Edits to a minibinder against a DUF2867 domain-containing protein

The target was a DUF2867 domain-containing protein from Alphaproteobacteria.

Target sequence: MRPMLVEVAPDVRHLLHDADFADAFAFVVDDPTLDAITAAERAIANPPSWVSSLMALRDLIVTPLGLRTRFDPALTQTVRVGAFPVLSKSPERVVLGFDDKHLDFRVAIDVAAVDEQRRRATVTTLVRTHNWLGRTYLTLIMPFHQRVVPGMMMQIERKVA

Starting binder sequence: SDEMEKLYEYYAEEHKKEGYPALAKFINVLFKVAEEEGDAELAYKYAKKMYERAAKIGDPAAMLMFELALKYLEELMAQ

Computed backbone of the complex, before any changes:
Amino acid sequence: MRPMLVEVAPDVRHLLHDADFADAFAFVVDDPTLDAITAAERAIANPPSWVSSLMALRDLIVTPLGLRTRFDPALTQTVRVGAFPVLSKSPERVVLGFDDKHLDFRVAIDVAAVDEQRRRATVTTLVRTHNWLGRTYLTLIMPFHQRVVPGMMMQIERKVA
Amino acid sequence: SDEMEKLYEYYAEEHKKEGYPALAKFINVLFKVAEEEGDAELAYKYAKKMYERAAKIGDPAAMLMFELALKYLEELMAQ
């Protein structure tokens, strides 16, 4: 039941054309009622303590004063999951993300039925860098990204026992 | 420990040639030592050593990379 690296689906890849980086993690959850909205809320809104320390520090890096002037604060404040603006939201797919002068970023959370009792949750990350600073930043966060996403996905699984 | 010292020296030299990708690779090595070999204290020691190196050479991005690595390793050791 641990999240595993999977191939990025072609239809998800279209969420960010010409992405420089893409990966996806998936696992099967024994929850016949799980949808993408619930999965996103569990994964992103309530990170584990070590992840929330990393997220706080990452937020400091990602939102320098210059980056905040590129975002429309009214749009980012109206609909969010954790630190990320919601771009679209449905029971099958939630897409989070933002654009700035260094990189564009998308996270898609997909939930699909495997059978009547199990759902597959897939988290896809897409990044398109615009310059050498964006590429450098992506390189810096990569080891942490590889731990953050599976760690947050573990929170999707309902602990109902 | 002698192996980790050699890896530290190797990635410190690779940092001079390849830049930050070399440091990201070393962080992955440290995390595998902590996660797969169960030696988070050894990984912590060398993450701290690389942090101190970054401070001496005046590389704030490298300092930040290893500060984050140290926080992750601290959480693992607290389990």

All structures and outcomes described here were predicted by a model, and none was measured in an experiment.

The first design made the edits Tyr20→Trp/Ala69→Lys/Glu75→Pro in the starting binder and was predicted to weaken binding greatly. Tyr20, in the binder's helix 2, had rested on target Leu140. In helix 4, Ala69 had touched target Phe144, while Glu75 had lain against target Trp50 and hydrogen-bonded to Ser49. The variant could not be placed reliably. A charge beside Phe144 and a proline within a helix were both plausible causes, but their effects could not be separated. The start remained the parent sequence, meaning the best so far and the basis for further edits.

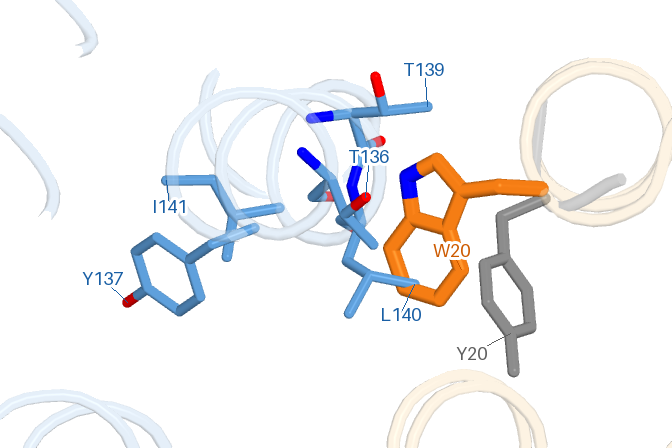
Tyr20→Trp is overlaid on the parent's pose near target Tyr137, Thr139 and Leu140, with the old side chain gray, the new one orange and target residues blue. These views use one predicted model apiece and draw its polar contacts as dashes; only those that persist from model to model count as bonds in the text.

Glu35→Tyr, in helix 2, was predicted to weaken binding and was dropped. The glutamate had formed a salt bridge with target Arg147, whereas the tyrosine design had no dependable bound structure. A neutral ring cannot supply a countercharge to arginine, which probably accounted for the loss.

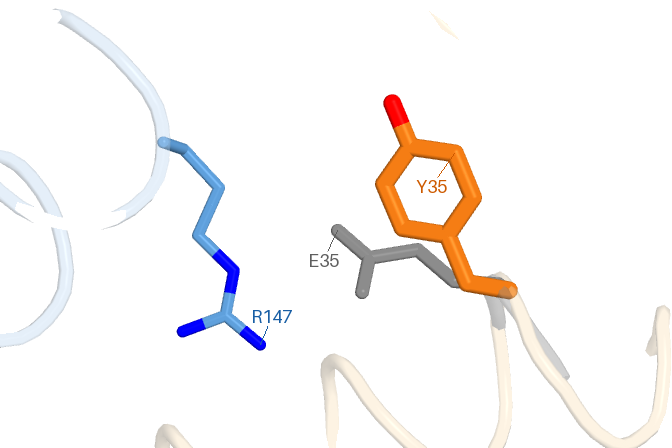
Glu35→Tyr is overlaid on the parent's pose beside target Arg147.

With Ala24→Ile, also in helix 2, predicted binding stayed about the same. Alanine had touched target Pro143, and isoleucine reached Leu140 as well. Elsewhere, binder Leu64 picked up target Leu60 and binder Leu68 picked up target Ser53, but binder Asn28 lost its hydrogen bond to target Arg147. These changes may have offset one another, and the edit was not kept.

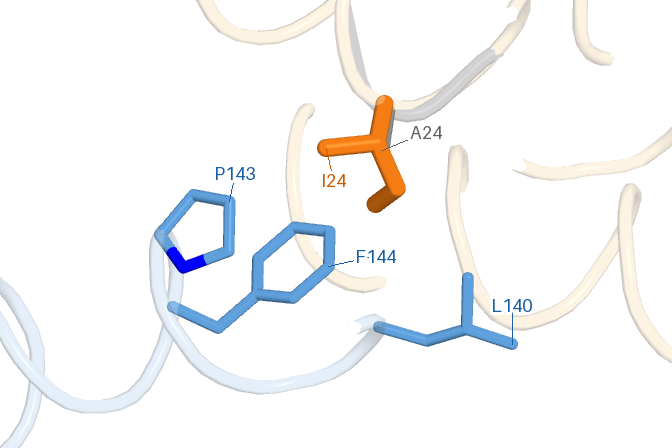
Ala24→Ile is shown near target Leu140, Pro143 and Phe144, with the old binder overlaid on the new pose.

Leu68→Ala, in helix 4, was predicted to strengthen binding. Leucine had contacted target Leu54, Leu57 and Phe144, and alanine retained Leu54 and Phe144. Nearby, binder Glu67 and Lys71 both gained hydrogen bonds to target Ser53, and Lys71 came to rest on target Trp50. The smaller side chain may have let the helix settle more comfortably, so that giving up a contact benefited its neighbors. This design became the parent sequence.

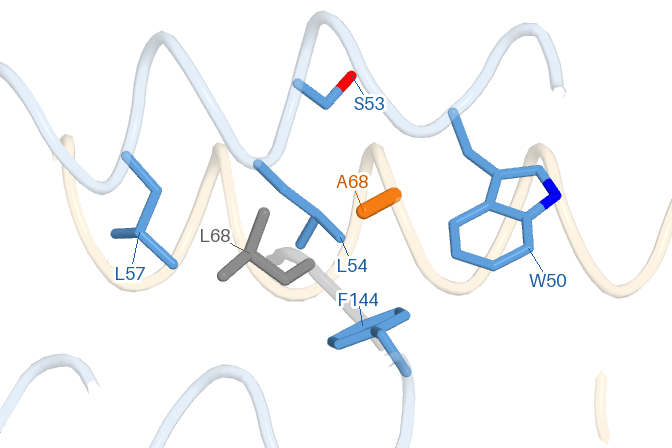
Leu68→Ala is shown with target Trp50, Ser53, Leu54, Leu57 and Phe144.

One helical turn along, Lys71→Gly strengthened predicted binding. Glycine gave up the hydrogen bond to target Ser53 and only grazed Trp50. Binder Glu75 now leaned on that tryptophan, while losing its hydrogen bonding to target Ser49. The contacts did not readily explain the gain, especially since glycine usually destabilizes a helix, although removing a long side chain may have eased crowding. Gly71 joined Ala68 in the parent sequence.

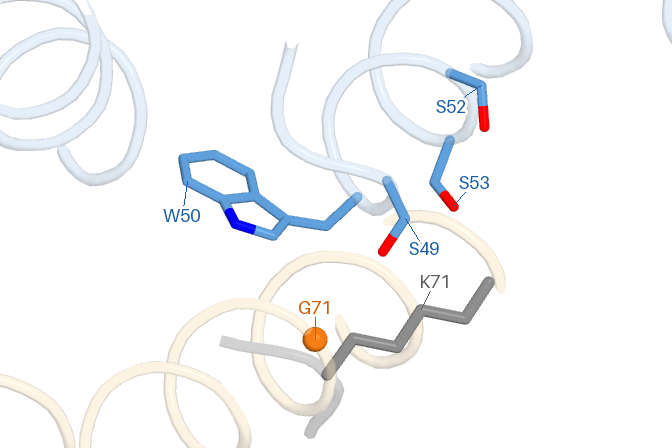
Lys71→Gly is shown with target Ser49, Trp50 and Ser53.

The helix 2 edit Ile27→Arg was predicted to weaken binding severely and was discarded. Isoleucine had sat against target Pro143 and Phe144, and with arginine no trustworthy complex emerged. Those two nonpolar rings offer little to replace the water around a charged group, so burying arginine there was probably costly.

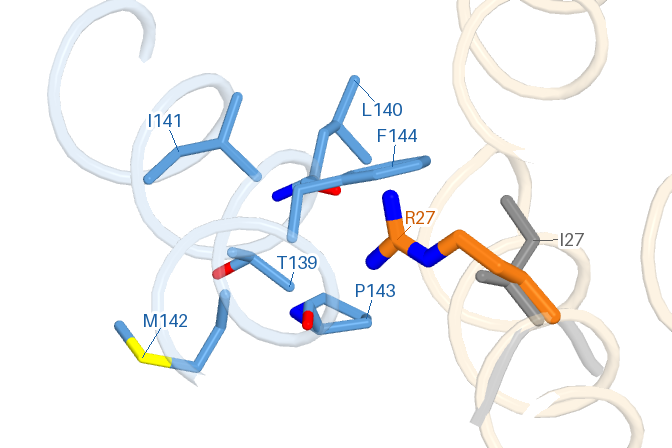
Ile27→Arg is overlaid on the parent's pose near target Leu140, Pro143 and Phe144.

Weaker binding was predicted for Leu64→Ile in helix 4, so leucine stayed. It had covered target Ala56 and Leu57, whereas isoleucine met Ser53 and Leu57. Binder Glu67 also lost its contact and hydrogen bond with target Ser53, and binder Ala68 came away from target Leu54. Isoleucine has the same atoms as leucine but branches closer to the backbone, and that difference in shape may have disturbed the fit along the helix.

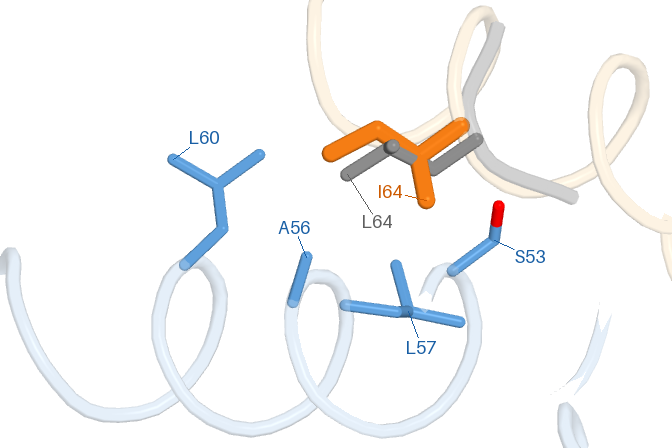
Leu64→Ile is shown with target Ser53, Ala56, Leu57 and Leu60.

The design Asn28→Asp/Phe31→Arg/Ala68→Met was predicted to weaken binding greatly. In helix 2, Asn28 had touched target Pro143 and hydrogen-bonded to Arg147, and Phe31 had spanned target Pro143, Phe144 and Arg147. Binder Ala68 had faced target Leu54 and Phe144. No reliable arrangement was found for the variant. Arginine may have been repelled by Arg147, and methionine restored bulk where trimming had helped, but no single edit could be blamed. None was carried forward.

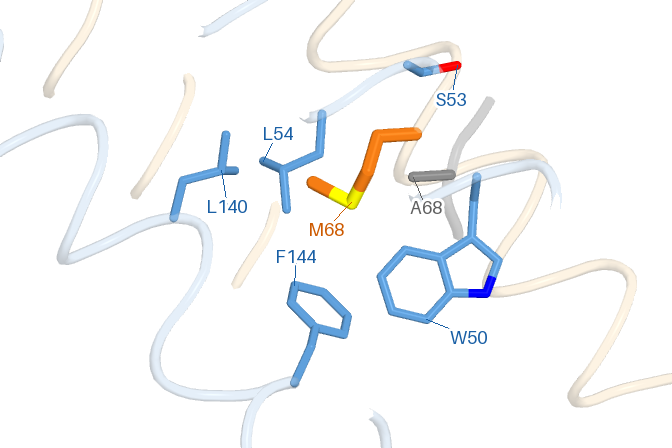
Ala68→Met is shown with target Trp50, Ser53, Leu54 and Phe144.

Ala68→Arg, made alone, sharply weakened predicted binding and was rejected. Alanine's methyl group had fitted against target Leu54 and Phe144, while the arginine design could not be positioned with any certainty. Together with the advantage of alanine over leucine, this suggested a tight, nonpolar space that suited neither the length nor the charge of arginine.

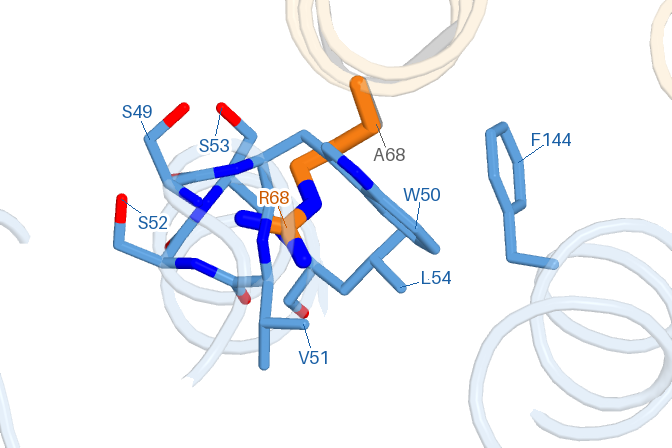
Ala68→Arg is overlaid on the parent's pose near target Trp50, Ser53, Leu54 and Phe144.

Glu67→Asp, in helix 4, left predicted binding essentially unchanged. Both side chains touched target Ser53 and hydrogen-bonded to it, so the serine was apparently within reach of a carboxylate on either length of chain. The parent sequence was left as it was.

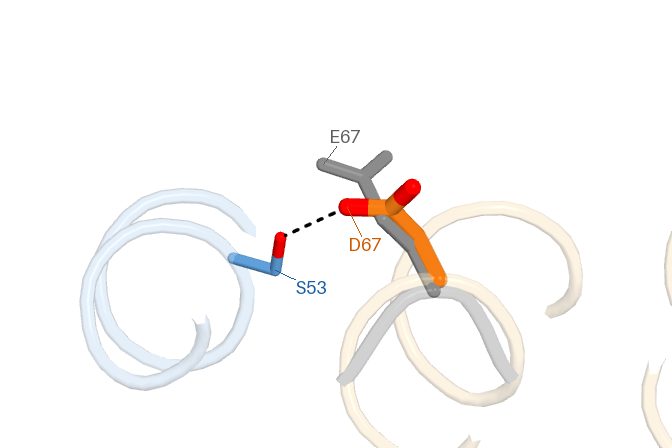
Glu67→Asp is shown beside target Ser53.

Together, Tyr20→Leu/Met65→Leu/Glu67→Lys were predicted to strengthen binding. Binder Leu20 kept the contact that tyrosine had made with target Leu140. In helix 4, Met65 had touched target Leu57 and Leu140, and its replacement touched Leu140 and Phe144. Binder Lys67 still lay against target Ser53 but made no hydrogen bond, so that bond appeared dispensable. The leucines may have matched the nonpolar surface better, although the gain could be credited only to the set. All three edits entered the parent sequence.

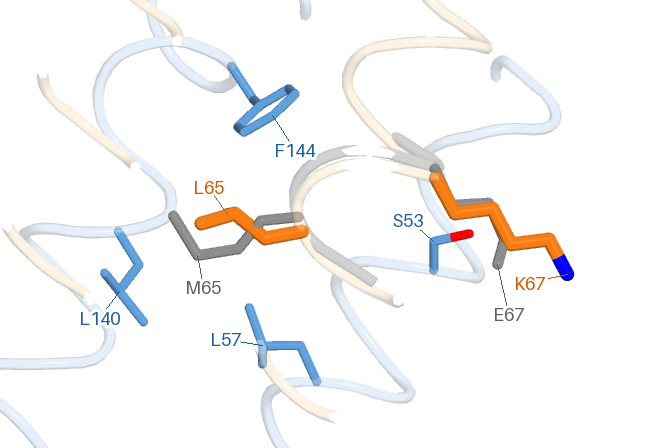
Met65→Leu/Glu67→Lys are shown with target Ser53, Leu57, Leu140 and Phe144.

Pro21→Val, in helix 2, made little difference to predicted binding and was not adopted. Proline had only brushed target Thr139 and Leu140, while valine made fuller contact with Thr139. The lack of benefit suggested that this position contributed little to the interface.

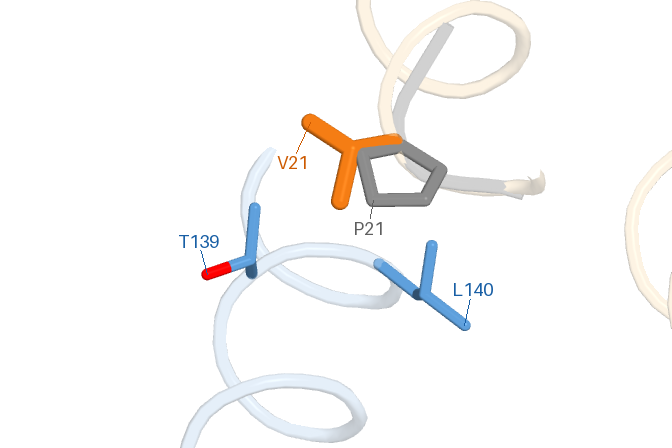
Pro21→Val is shown with target Thr139 and Leu140.

Much weaker binding was predicted for Leu20→Met/Ala24→Gly/Phe31→Tyr, all in helix 2, and the design was set aside. Methionine stayed on target Leu140, as leucine had. Binder Ala24 had also rested on Leu140, but glycine merely skimmed it and Pro143. Tyrosine kept phenylalanine's contacts with target Pro143, Phe144 and Arg147. The glycine produced the most visible loss of contact, but this design alone could not show which edit mattered.

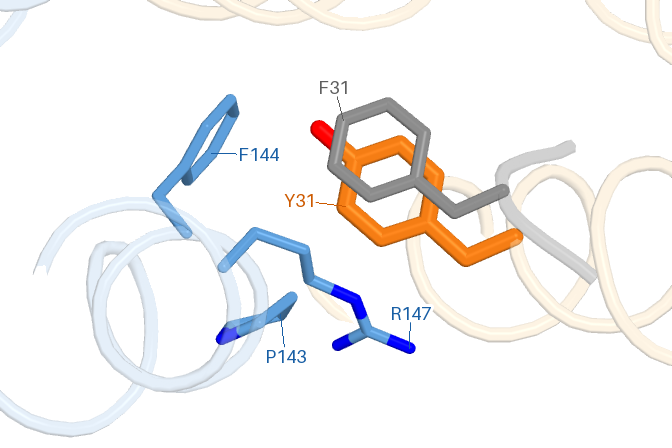
Phe31→Tyr is shown with target Pro143, Phe144 and Arg147.

Phe31→Tyr by itself was predicted to weaken binding greatly. The ring still met target Pro143, Phe144 and Arg147, so the contacts did not explain the result. One possibility was that the added hydroxyl became partly buried without a good hydrogen-bond partner. Because this edit alone was enough for a large loss, the preceding design gave no clear verdict on binder Met20 or Gly24. Phenylalanine was retained.

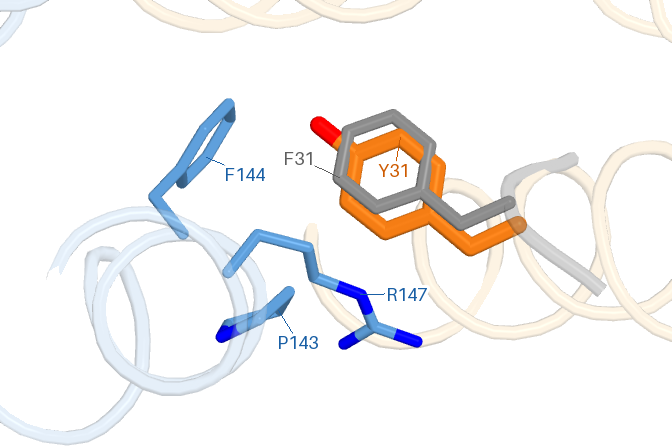
The single edit Phe31→Tyr is shown beside target Pro143, Phe144 and Arg147.

For Pro21→Asp/Phe31→Tyr/Leu65→Phe, the prediction was far weaker binding. Aspartate kept only proline's faint contact with target Thr139, and tyrosine had the same partners as before. Binder Phe65 added target Leu57 to the Leu140 and Phe144 that leucine had reached. The tyrosine could have accounted for the loss, so all that could be said of the other edits was that they did not rescue it. The parent sequence stood.

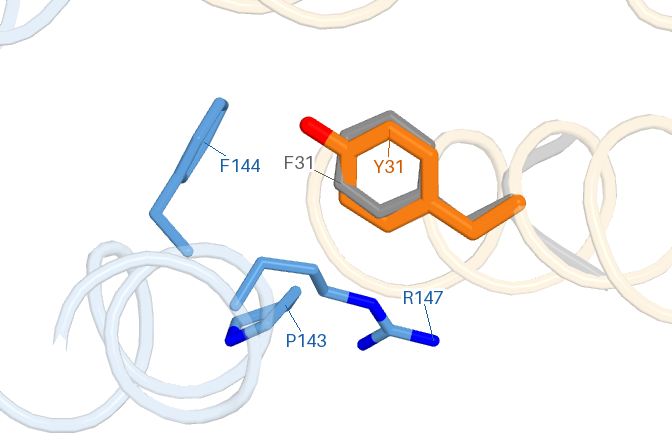
Phe31→Tyr is drawn against target Pro143, Phe144 and Arg147.

Ala24→Tyr was predicted to weaken binding by a wide margin and was not kept. Alanine had touched target Leu140, and tyrosine reached Thr139 too, so the contacts alone gave no reason for the loss. Since isoleucine had been tolerated here in an earlier parent sequence, the site probably had some spare room, but too little for a large, rigid ring.

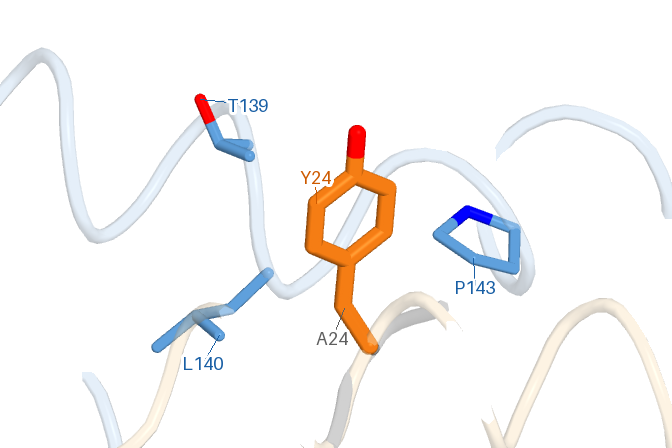
Ala24→Tyr is shown with target Thr139, Leu140 and Pro143.

In helix 4, Ala69→Arg greatly weakened predicted binding, and alanine stayed. Its methyl group had lain against target Phe144, whereas the arginine design had no convincing placement. The result echoed the design containing Ala69→Lys, and here the edit stood alone. A long, charged side chain probably could not fit so close to the target's ring.

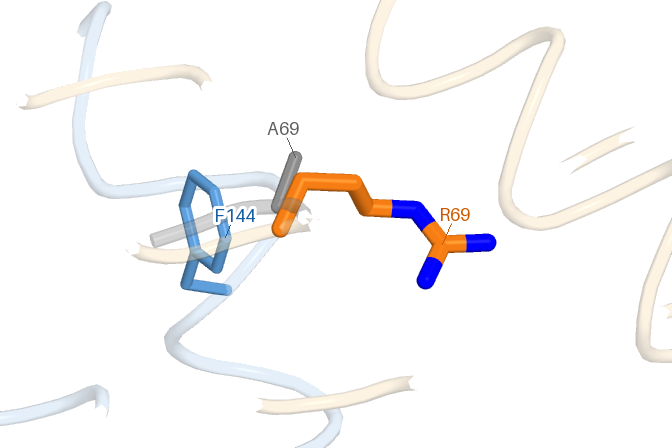
Ala69→Arg is shown beside target Phe144.

Predicted binding held roughly level with Ile27→Val/Ala61→Pro/Leu65→Ile. Valine preserved isoleucine's contacts with target Pro143 and Phe144. In helix 4, Ala61 had scarcely reached target Leu57 and Leu60, and the new proline settled on Leu60 as binder Pro60 lost that contact. Binder Ile65 kept target Leu140 and Phe144 and added Leu57. These nonpolar exchanges seemed to cover much the same surface, and they were not carried forward.

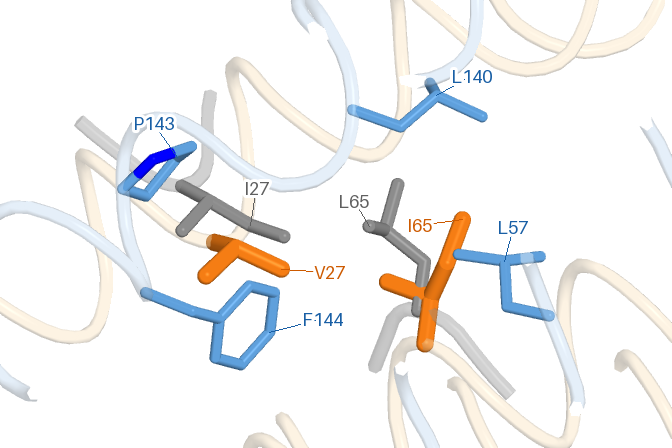
Ile27→Val/Leu65→Ile are shown with target Leu57, Leu140, Pro143 and Phe144.

Glu35→Trp was predicted to weaken binding severely and was dropped. Tryptophan lay against target Arg147, but the glutamate's salt bridge was gone. Aromatic rings can pair favorably with arginine, yet both of those tried here fared worse than glutamate, which suggested that the negative charge mattered.

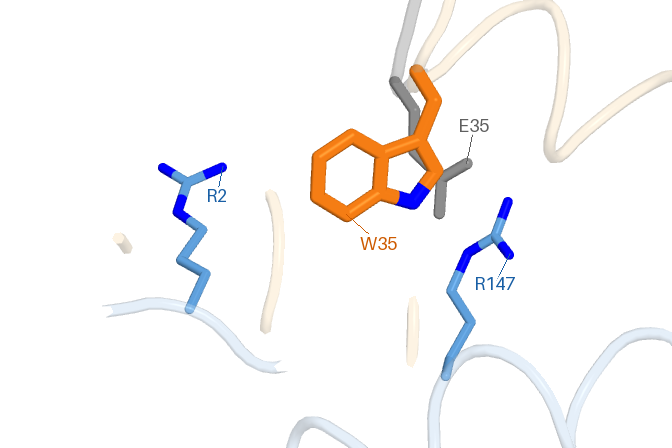
Glu35→Trp is shown with target Arg2 and Arg147.

The best design overall carried Tyr20→Leu/Met65→Leu/Glu67→Lys/Leu68→Ala/Lys71→Gly. It was predicted to bind far more strongly than the start, and its interface was modelled with confidence.

Final binder sequence: SDEMEKLYEYYAEEHKKEGLPALAKFINVLFKVAEEEGDAELAYKYAKKMYERAAKIGDPAAMLLFKAALGYLEELMAQ

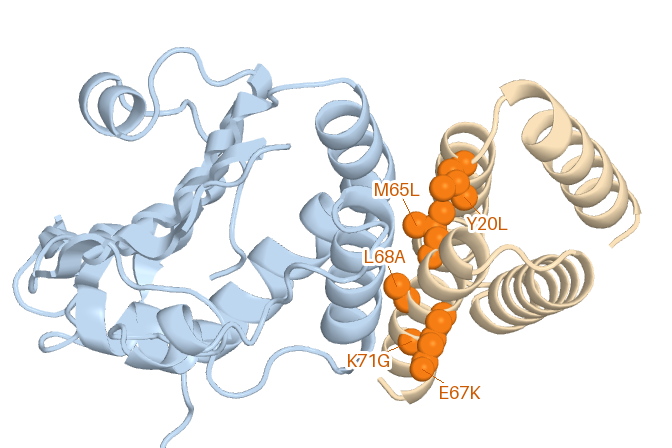
The whole final complex is shown with the target pale blue, the binder pale orange and the side chains that differ from the start as orange spheres.

The predictions favored a binder that laid two helices across a largely nonpolar target surface centered on Leu140, Pro143 and Phe144. On binder helix 2, they favored phenylalanine at 31, an aliphatic side chain such as isoleucine at 27, and glutamate at 35 to pair with target Arg147. Leucine at 20 and alanine at 24 covered target Leu140, while position 21 accepted either proline or valine.

On binder helix 4, they favored alanine at 68 and 69 against target Phe144, glycine over lysine at 71, and leucine over isoleucine at 64 against target Ala56 and Leu57. Leucine at 65 and lysine at 67 were supported only as part of a combined change. Binder Tyr72 and Glu75 met target Trp50, and binder Asn28 met target Pro143, but none of these was tested alone.

The changes to avoid, according to the predictions, were arginine at binder positions 27, 68 or 69, added bulk at 68, tyrosine at 24 or 31, and an aromatic ring in place of the acid at 35. Overall, they favored a close nonpolar fit, with small side chains at the tight spots and an intact salt bridge to target Arg147.